A tryptophan lies on the β-sheet face of our target, a bacterial cold-shock domain (CSD) protein, with a tyrosine and a pair of phenylalanines nearby and polar loops around the rim. Such domains typically use these rings to hold single-stranded nucleic acids.

The target sequence: MATGKVKWFSDSKGYGFIQTKGENGNGKDIFVHYSEIAKDGFRSLSPGQLVQFELSETPNGLQAKNVEVRD

The starting design, a 91-residue helical minibinder: SPADELVASIIDRIAGQVRPEALELIERNKAEGVSPDKIKFNLLVAIANKMQSRFKDAIEAAGDPDINEQKAIDMLKKKIHALYDELAKLV

In silico complex, binder last:
Amino acid sequence: MATGKVKWFSDSKGYGFIQTKGENGNGKDIFVHYSEIAKDGFRSLSPGQLVQFELSETPNGLQAKNVEVRD
Amino acid sequence: SPADELVASIIDRIAGQVRPEALELIERNKAEGVSPDKIKFNLLVAIANKMQSRFKDAIEAAGDPDINEQKAIDMLKKKIHALYDELAKLV
Repeated sequence: MATGKVKWFSDSKGYGFIQTKGENGNGKDIFVHYSEIAKDGFRSLSPGQLVQFELSETPNGLQAKNVEVRD
Repeated sequence: SPADELVASIIDRIAGQVRPEALELIERNKAEGVSPDKIKFNLLVAIANKMQSRFKDAIEAAGDPDINEQKAIDMLKKKIHALYDELAKLV
């Protein structure tokens, strides 16, 4: 289980990036598709939102799964 | 502005690097029998990941204090989408 902040999200393409807090303050940008967002209704994210997610390795790179917005 | 031109040139260079890699991904997925919808998803993930990561590295290396971060992100998104829209037609 990992945490990060939404860096940006495109409503038109349904994807974006979450920035993790990395060591030395240099986090990674993790791809998120809207289908992984745990929300009722419109699945979207906004820059700066704190999220919790499962980090998944795929043949296409790292992706965020089961993304939940946290307070 | 000079900072905007620098950002644009960085994005164009990176898109030029990513294009042949994305084309290879399409060919590989077709050869493996991957469905068209899944190929398009894999394509979006690959283009976005490669461009986002290389852009982050290049902007940090340039170290130009005049670069507007939000504007640069908007320019990068436009290029990711343009490249994806172009290459998805080959799927």

All structures and changes in binding here are computed, and none has been checked by experiment. Mutations are always in the binder, and the residues they contact belong to the target.

At the outset, the binder's second helix crosses the target's Tyr15, Phe17 and Phe31, with Ala48 against those rings and Asn49 hydrogen-bonded to the Asn60 backbone. Its third helix lies along the target's Trp8 and ends near Lys13.

We begin with Lys56→Glu and Lys77→Leu, and predicted affinity falls. Leu77 extends its packing beyond the target's Trp8 to Ser10, Lys13 and Tyr15. Glu56, however, trades a hydrogen bond to the Gly27 backbone for a salt bridge with Lys7, which brings it close to the like-charged Asp29. The binder's Asp85 also loses its salt bridge with Lys13. The starting design remains the running best.

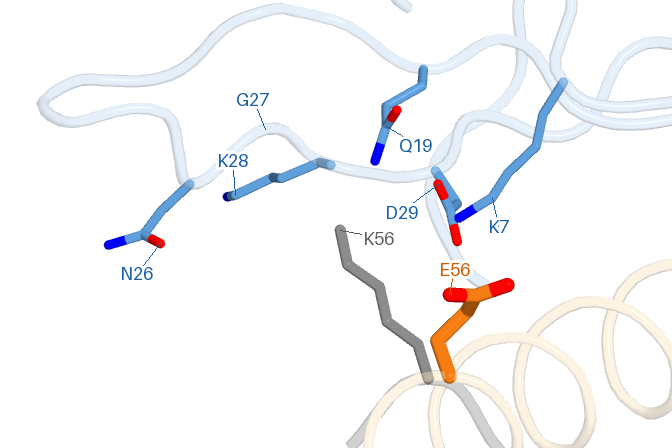
Lys56→Glu near the target's Lys7, Gly27 and Asp29, with the old side chain gray, the new one orange and target residues blue. In every panel, a dashed line is a polar contact in that particular model; some don't hold up in repeat predictions, and the text doesn't count them.

Gln52→Met with His81→Asn ranks better and becomes the running best. Met52 gives up hydrogen bonds to the target's Trp8 and Asp29 but still packs there, and now reaches Lys7. Asn81 keeps the histidine's hydrogen bond to Tyr15 and adds one to Ser10, while the binder's Ile80 settles against Tyr15. A small amide may suit this hydroxyl-lined edge, though either mutation could be responsible.

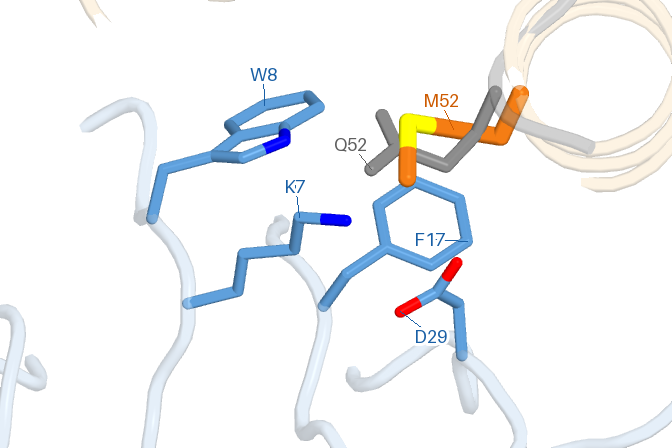
Gln52→Met among the target's Lys7, Trp8, Phe17 and Asp29.

Lys77→Gly and Asn81→Leu together are predicted to diminish binding sharply, and are dropped. Glycine leaves only a glancing touch where lysine lay on the target's Trp8 and Ser10, and it tends to loosen a helix. Leucine still meets Lys13 but cannot hydrogen-bond to Ser10 or Tyr15. Some packing along the binder's second helix goes too.

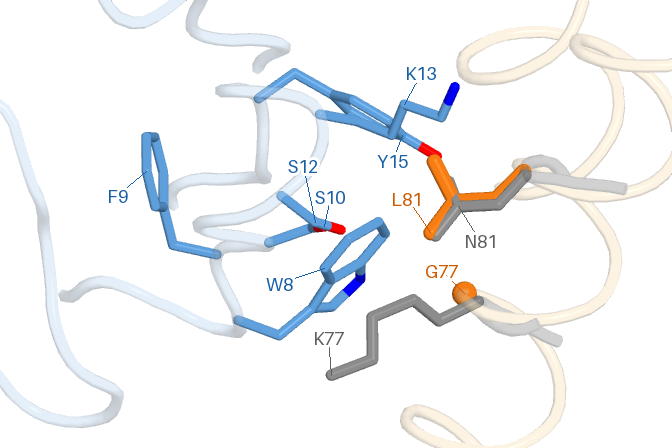
Asn81→Leu and Lys77→Gly beside the target's Trp8, Ser10, Lys13 and Tyr15.

The design carrying Lys50→Gly and Lys56→Arg is predicted to be neutral, so the running best stands. Position 50 has no lasting contact with the target either way. Arginine does what lysine does in the running best, bonding to the Gly27 backbone and pairing with Asp29.

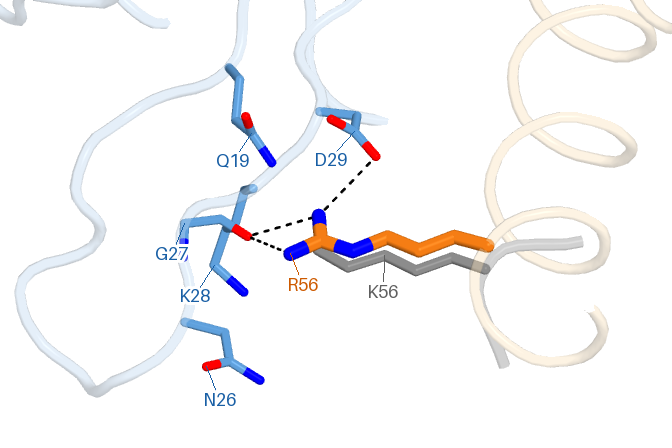
Lys56→Arg next to the target's Gly27 and Asp29.

With Asn49→Asp and Asp85→Lys, predicted affinity falls steeply, and neither is kept. The model cannot place this binder reliably, so we can only reason from the old contacts. Aspartate lacks the amide donor that asparagine can offer the target's Asn60 backbone, and Lys85 would face Lys13 with the same charge, where there had been a salt bridge.

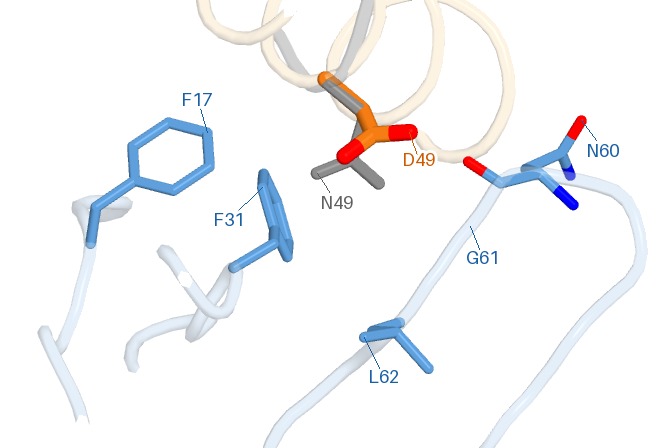
Asn49→Asp, laid onto the earlier design's pose, near the target's Phe17, Phe31 and Asn60.

Lys38→Glu, Lys56→Arg and Lys77→Glu are predicted to boost binding, and all three enter the running best. Position 38 stays clear of the target, and Arg56 preserves the lysine's contacts. The visible change is at Glu77, which still lies on Trp8 and Ser10 and now hydrogen-bonds to the serine. That is a plausible source of the gain, although it is not tested alone.

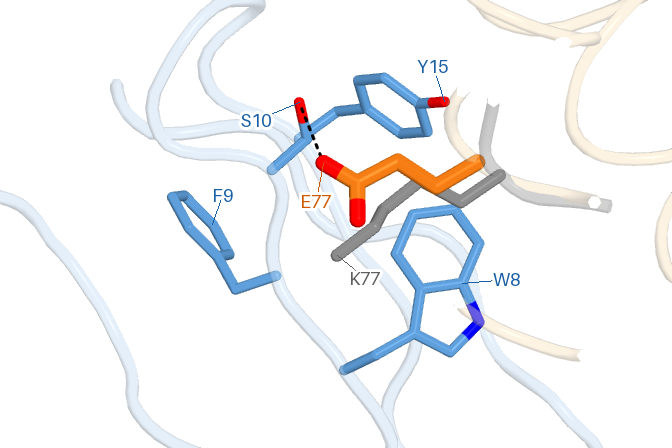
Lys77→Glu against the target's Trp8 and Ser10.

Next come Phe41→Tyr, Asn81→Thr and Asp85→Arg, a design that ranks far worse and is set aside. Tyr41 stays on the target's His33 and hydrogen-bonds to Gln63. Thr81 holds Tyr15 but lets go of Ser10, and Arg85 turns the salt bridge with Lys13 into a likely repulsion. The binder's Met52 and Ile80 also slip off Trp8.

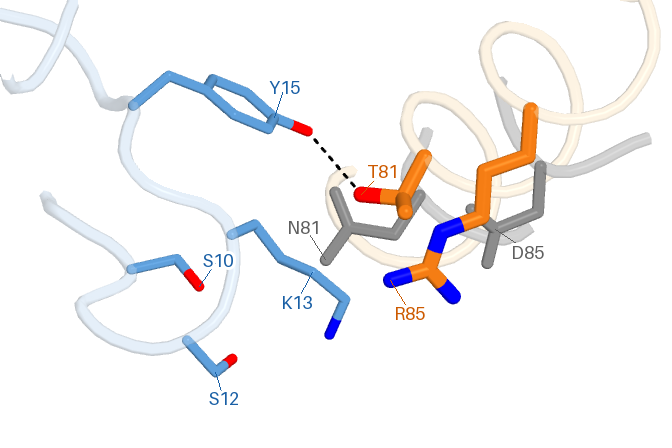
Asn81→Thr and Asp85→Arg near the target's Ser10, Lys13 and Tyr15.

Phe41→Tyr returns with Ala46→Arg and Met52→Val, and predicted affinity hardly moves, leaving the running best in place. Tyr41 again bonds to the target's Gln63, and Arg46 packs and hydrogen-bonds at Asn60, which alanine only grazed. The shorter Val52 keeps Phe17 and Asp29 but loses Lys7 and Trp8, so gains and losses may cancel. Since Tyr41 is tolerated here, suspicion for the previous drop shifts toward positions 81 and 85.

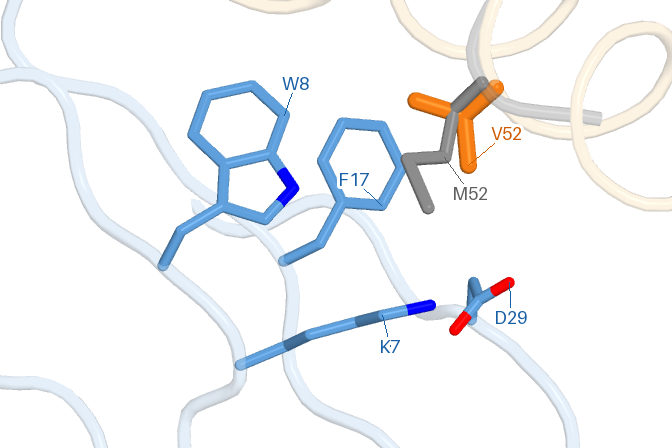
Met52→Val by the target's Lys7, Trp8, Phe17 and Asp29.

After Val45→Leu, Arg56→Lys and Glu77→Tyr, the design is less likely to bind, by the model, and goes no further. Lys56 matches arginine's contacts. Leu45 stays on the target's Phe31 and Asn60 but exchanges Gln63 for Thr58. Tyr77 rests on Trp8 and Phe17, abandoning Ser10, and the binder's Ile80 comes away from Trp8 and Tyr15. The added bulk may be disturbing how the helices sit.

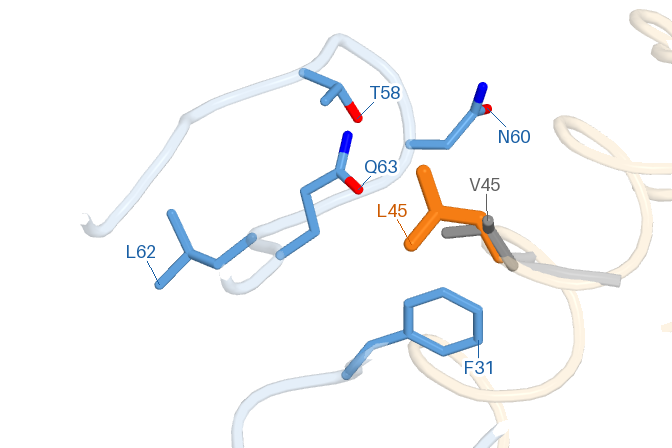
Val45→Leu among the target's Phe31, Thr58, Asn60 and Gln63.

Leu44→Phe, Val45→Ile and Glu77→Val are predicted to be strongly deleterious and are discarded. No trustworthy complex emerges to explain why. Leu44 and Val45 already touch the target's Phe31, so enlarging both could crowd it, and valine cannot make glutamate's hydrogen bond to Ser10.

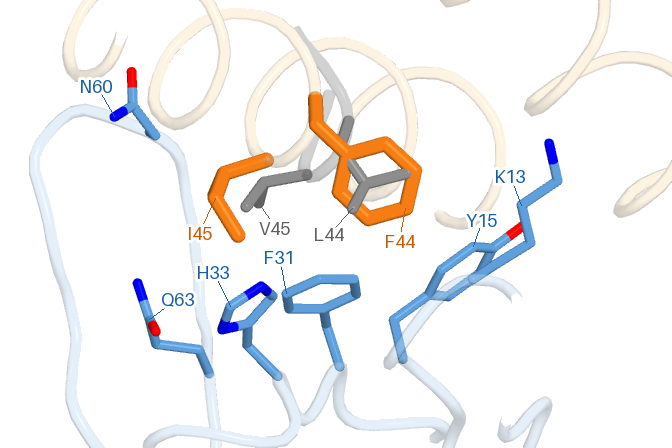
Val45→Ile and Leu44→Phe near the target's Tyr15, Phe31 and Asn60.

Glu38→Lys with Asn49→Ser ranks about level with the running best and is not adopted. Position 38 again makes no stable contact. Ser49 loses the hydrogen bond to the target's Asn60 backbone and only brushes that residue, Phe17 and Phe31. The bond therefore seems dispensable, at least with a small, uncharged replacement.

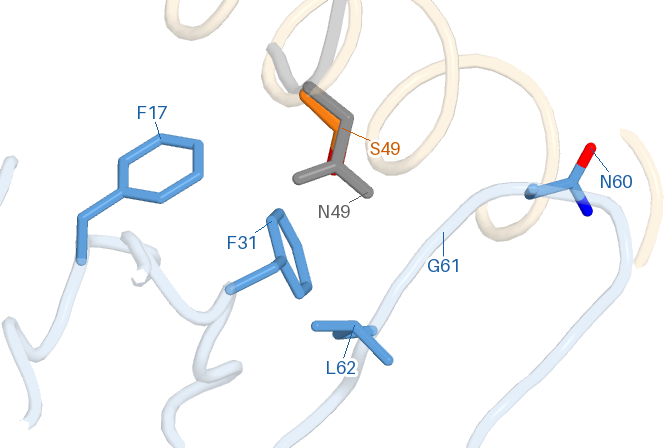
Asn49→Ser beside the target's Phe17, Phe31 and Asn60.

Predicted affinity falls a long way with Leu25→Ile and Ile80→Tyr, so both are left behind. Position 25, in the first helix, scarcely reaches the target's Asn60 in either form. Tyr80 touches Trp8 and Tyr15 as isoleucine did, but the binder's Glu77 and Asn81 lose contacts with Ser10, and Met52 leaves Lys7. The ring may wedge its neighbours away, though an effect of Ile25 on the fold cannot be excluded.

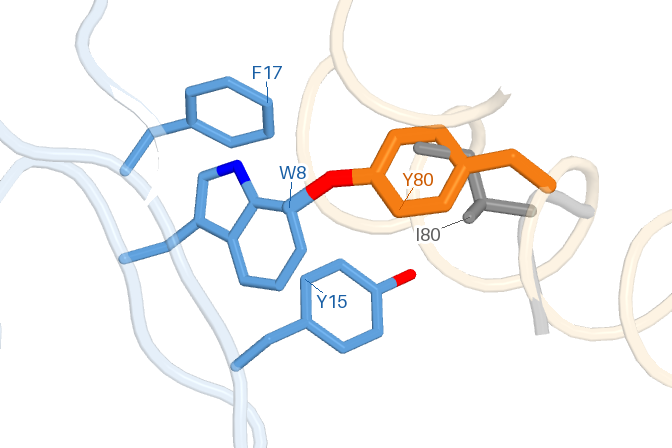
Ile80→Tyr against the target's Trp8, Tyr15 and Phe17.

The combination of Ala46→Leu, Ala48→Gly and Ile80→Met ranks worse, and the running best holds. Leu46 gains nothing at the target's Asn60. Met80 retains Trp8 and Tyr15, although the binder's Glu77 stops packing against Ser10. The clearest loss is the methyl of Ala48, which nestled among Tyr15, Phe17 and Phe31; glycine just skims Phe17 and probably leaves a gap.

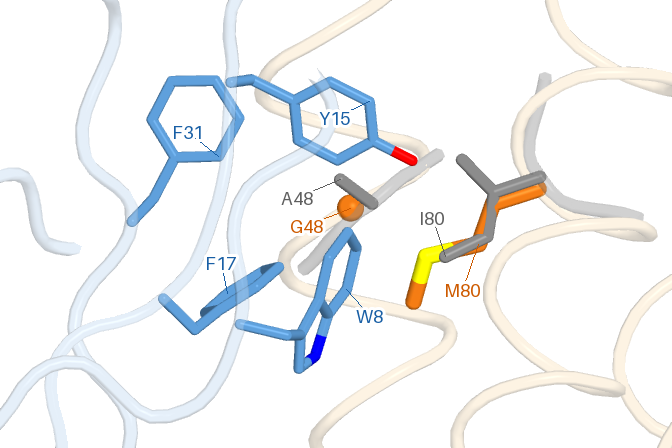
Ile80→Met and Ala48→Gly over the target's Trp8, Tyr15, Phe17 and Phe31.

Phe41→Leu and Asn49→Met are predicted to diminish binding and are not carried forward. Leu41 keeps the target's His33 but not Gln63. Met49 swaps its backbone hydrogen bond for broad packing across Phe17, Phe31 and the stretch from Asn60 to Leu62, while the binder's Leu44 loses Phe31 and Val45 loses Gln63. As serine is tolerated at 49, bulk there or the missing ring at 41 seems a likelier cause than the lost bond.

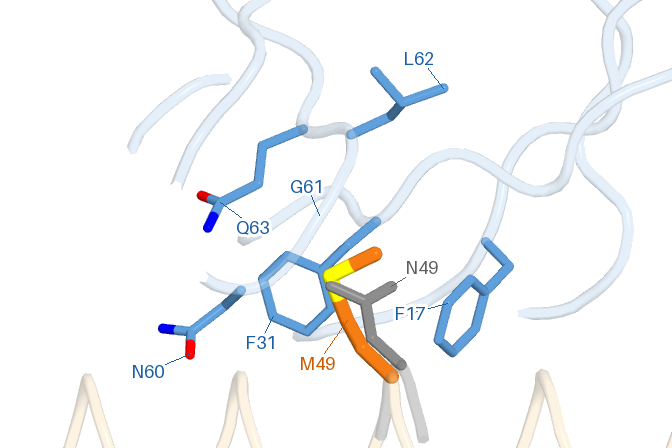
Asn49→Met between the target's Phe17, Phe31 and Asn60 to Leu62.

With Val45→Ala and Met52→Gln, predicted affinity rises, giving a new running best. The restored Gln52 recovers its hydrogen bonds to the target's Trp8 and Asp29 and still packs on Phe17. Ala45 retains only Phe31, a ring that the binder's Phe41 now reaches and Leu44 leaves. A smaller residue at 45 may let the helix seat more comfortably, but the two effects cannot be separated.

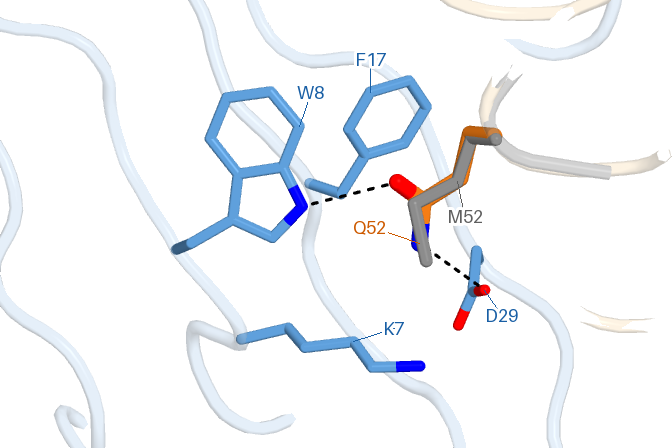
Met52→Gln among the target's Lys7, Trp8, Phe17 and Asp29.

Asn42→Tyr, Leu44→Trp and Ala48→Val make the design much less likely to bind, by the model, and none is retained. Without a dependable pose, the cause is uncertain. Tyrosine replaces an amide that hydrogen-bonded to the target's Asn60, while tryptophan and valine add bulk where the helix already lies against Tyr15 and its neighbouring rings.

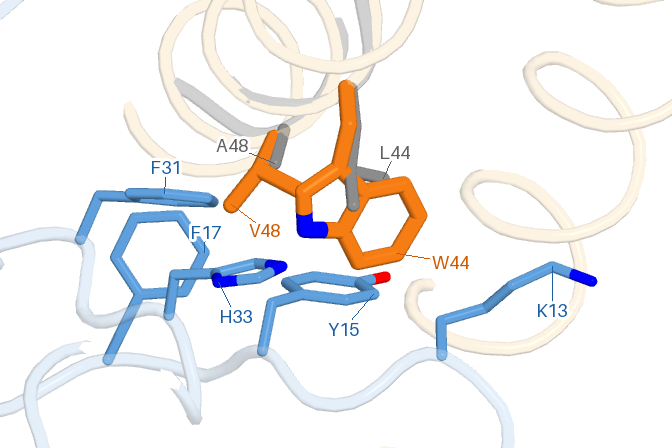
Leu44→Trp and Ala48→Val, laid onto the earlier design's pose, by the target's Tyr15, Phe17 and Phe31.

The best design overall carries Lys38→Glu, Val45→Ala, Lys56→Arg, Lys77→Glu and His81→Asn, with position 52 back at glutamine. It ranks far better than the start, and its interface is predicted with confidence.

Its sequence: SPADELVASIIDRIAGQVRPEALELIERNKAEGVSPDEIKFNLLAAIANKMQSRFRDAIEAAGDPDINEQKAIDMLEKKINALYDELAKLV

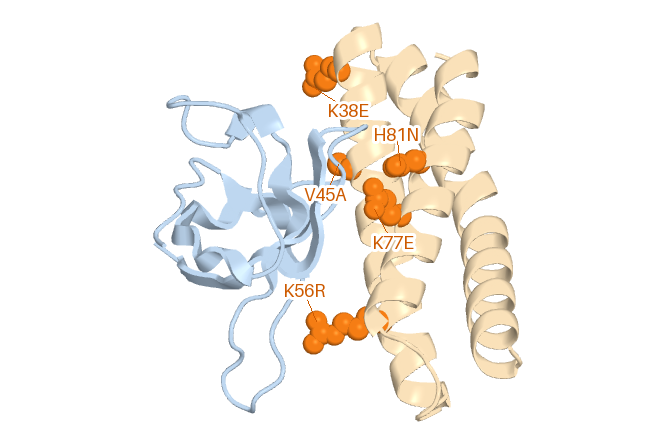
The final complex, target pale blue and binder pale orange, with side chains that differ from the start as orange spheres.

For this target, the predictions favor small side chains over the aromatic centre and well-matched polar ones around it, bearing in mind that every design changes several residues at once. Alanine suits binder positions 45 and 48, over the target's Phe31, Phe17 and Tyr15. Designs with glycine or valine at 48, or with anything larger than valine at 45 or leucine at 44, all rank worse. An aromatic at 41 covers His33, and Ile73 and Ile80 lie against Trp8, with both replacements at 80 appearing in poorer designs.

Around the rim, the model favors Glu77 and Asn81 bonding to the target's Ser10, with Asn81 also holding Tyr15. It likes an acid at 85 opposite Lys13, and lysine or arginine at 56 for Gly27 and Asp29. Gln52 links Trp8 and Asp29, though methionine also serves. The Asn60 loop is met by Asn42 and by a small, uncharged polar residue at 49. The things to avoid are like charges facing Lys13 or Asp29, glycine where a side chain covers a ring, and extra bulk that adds contacts of its own at its neighbours' expense.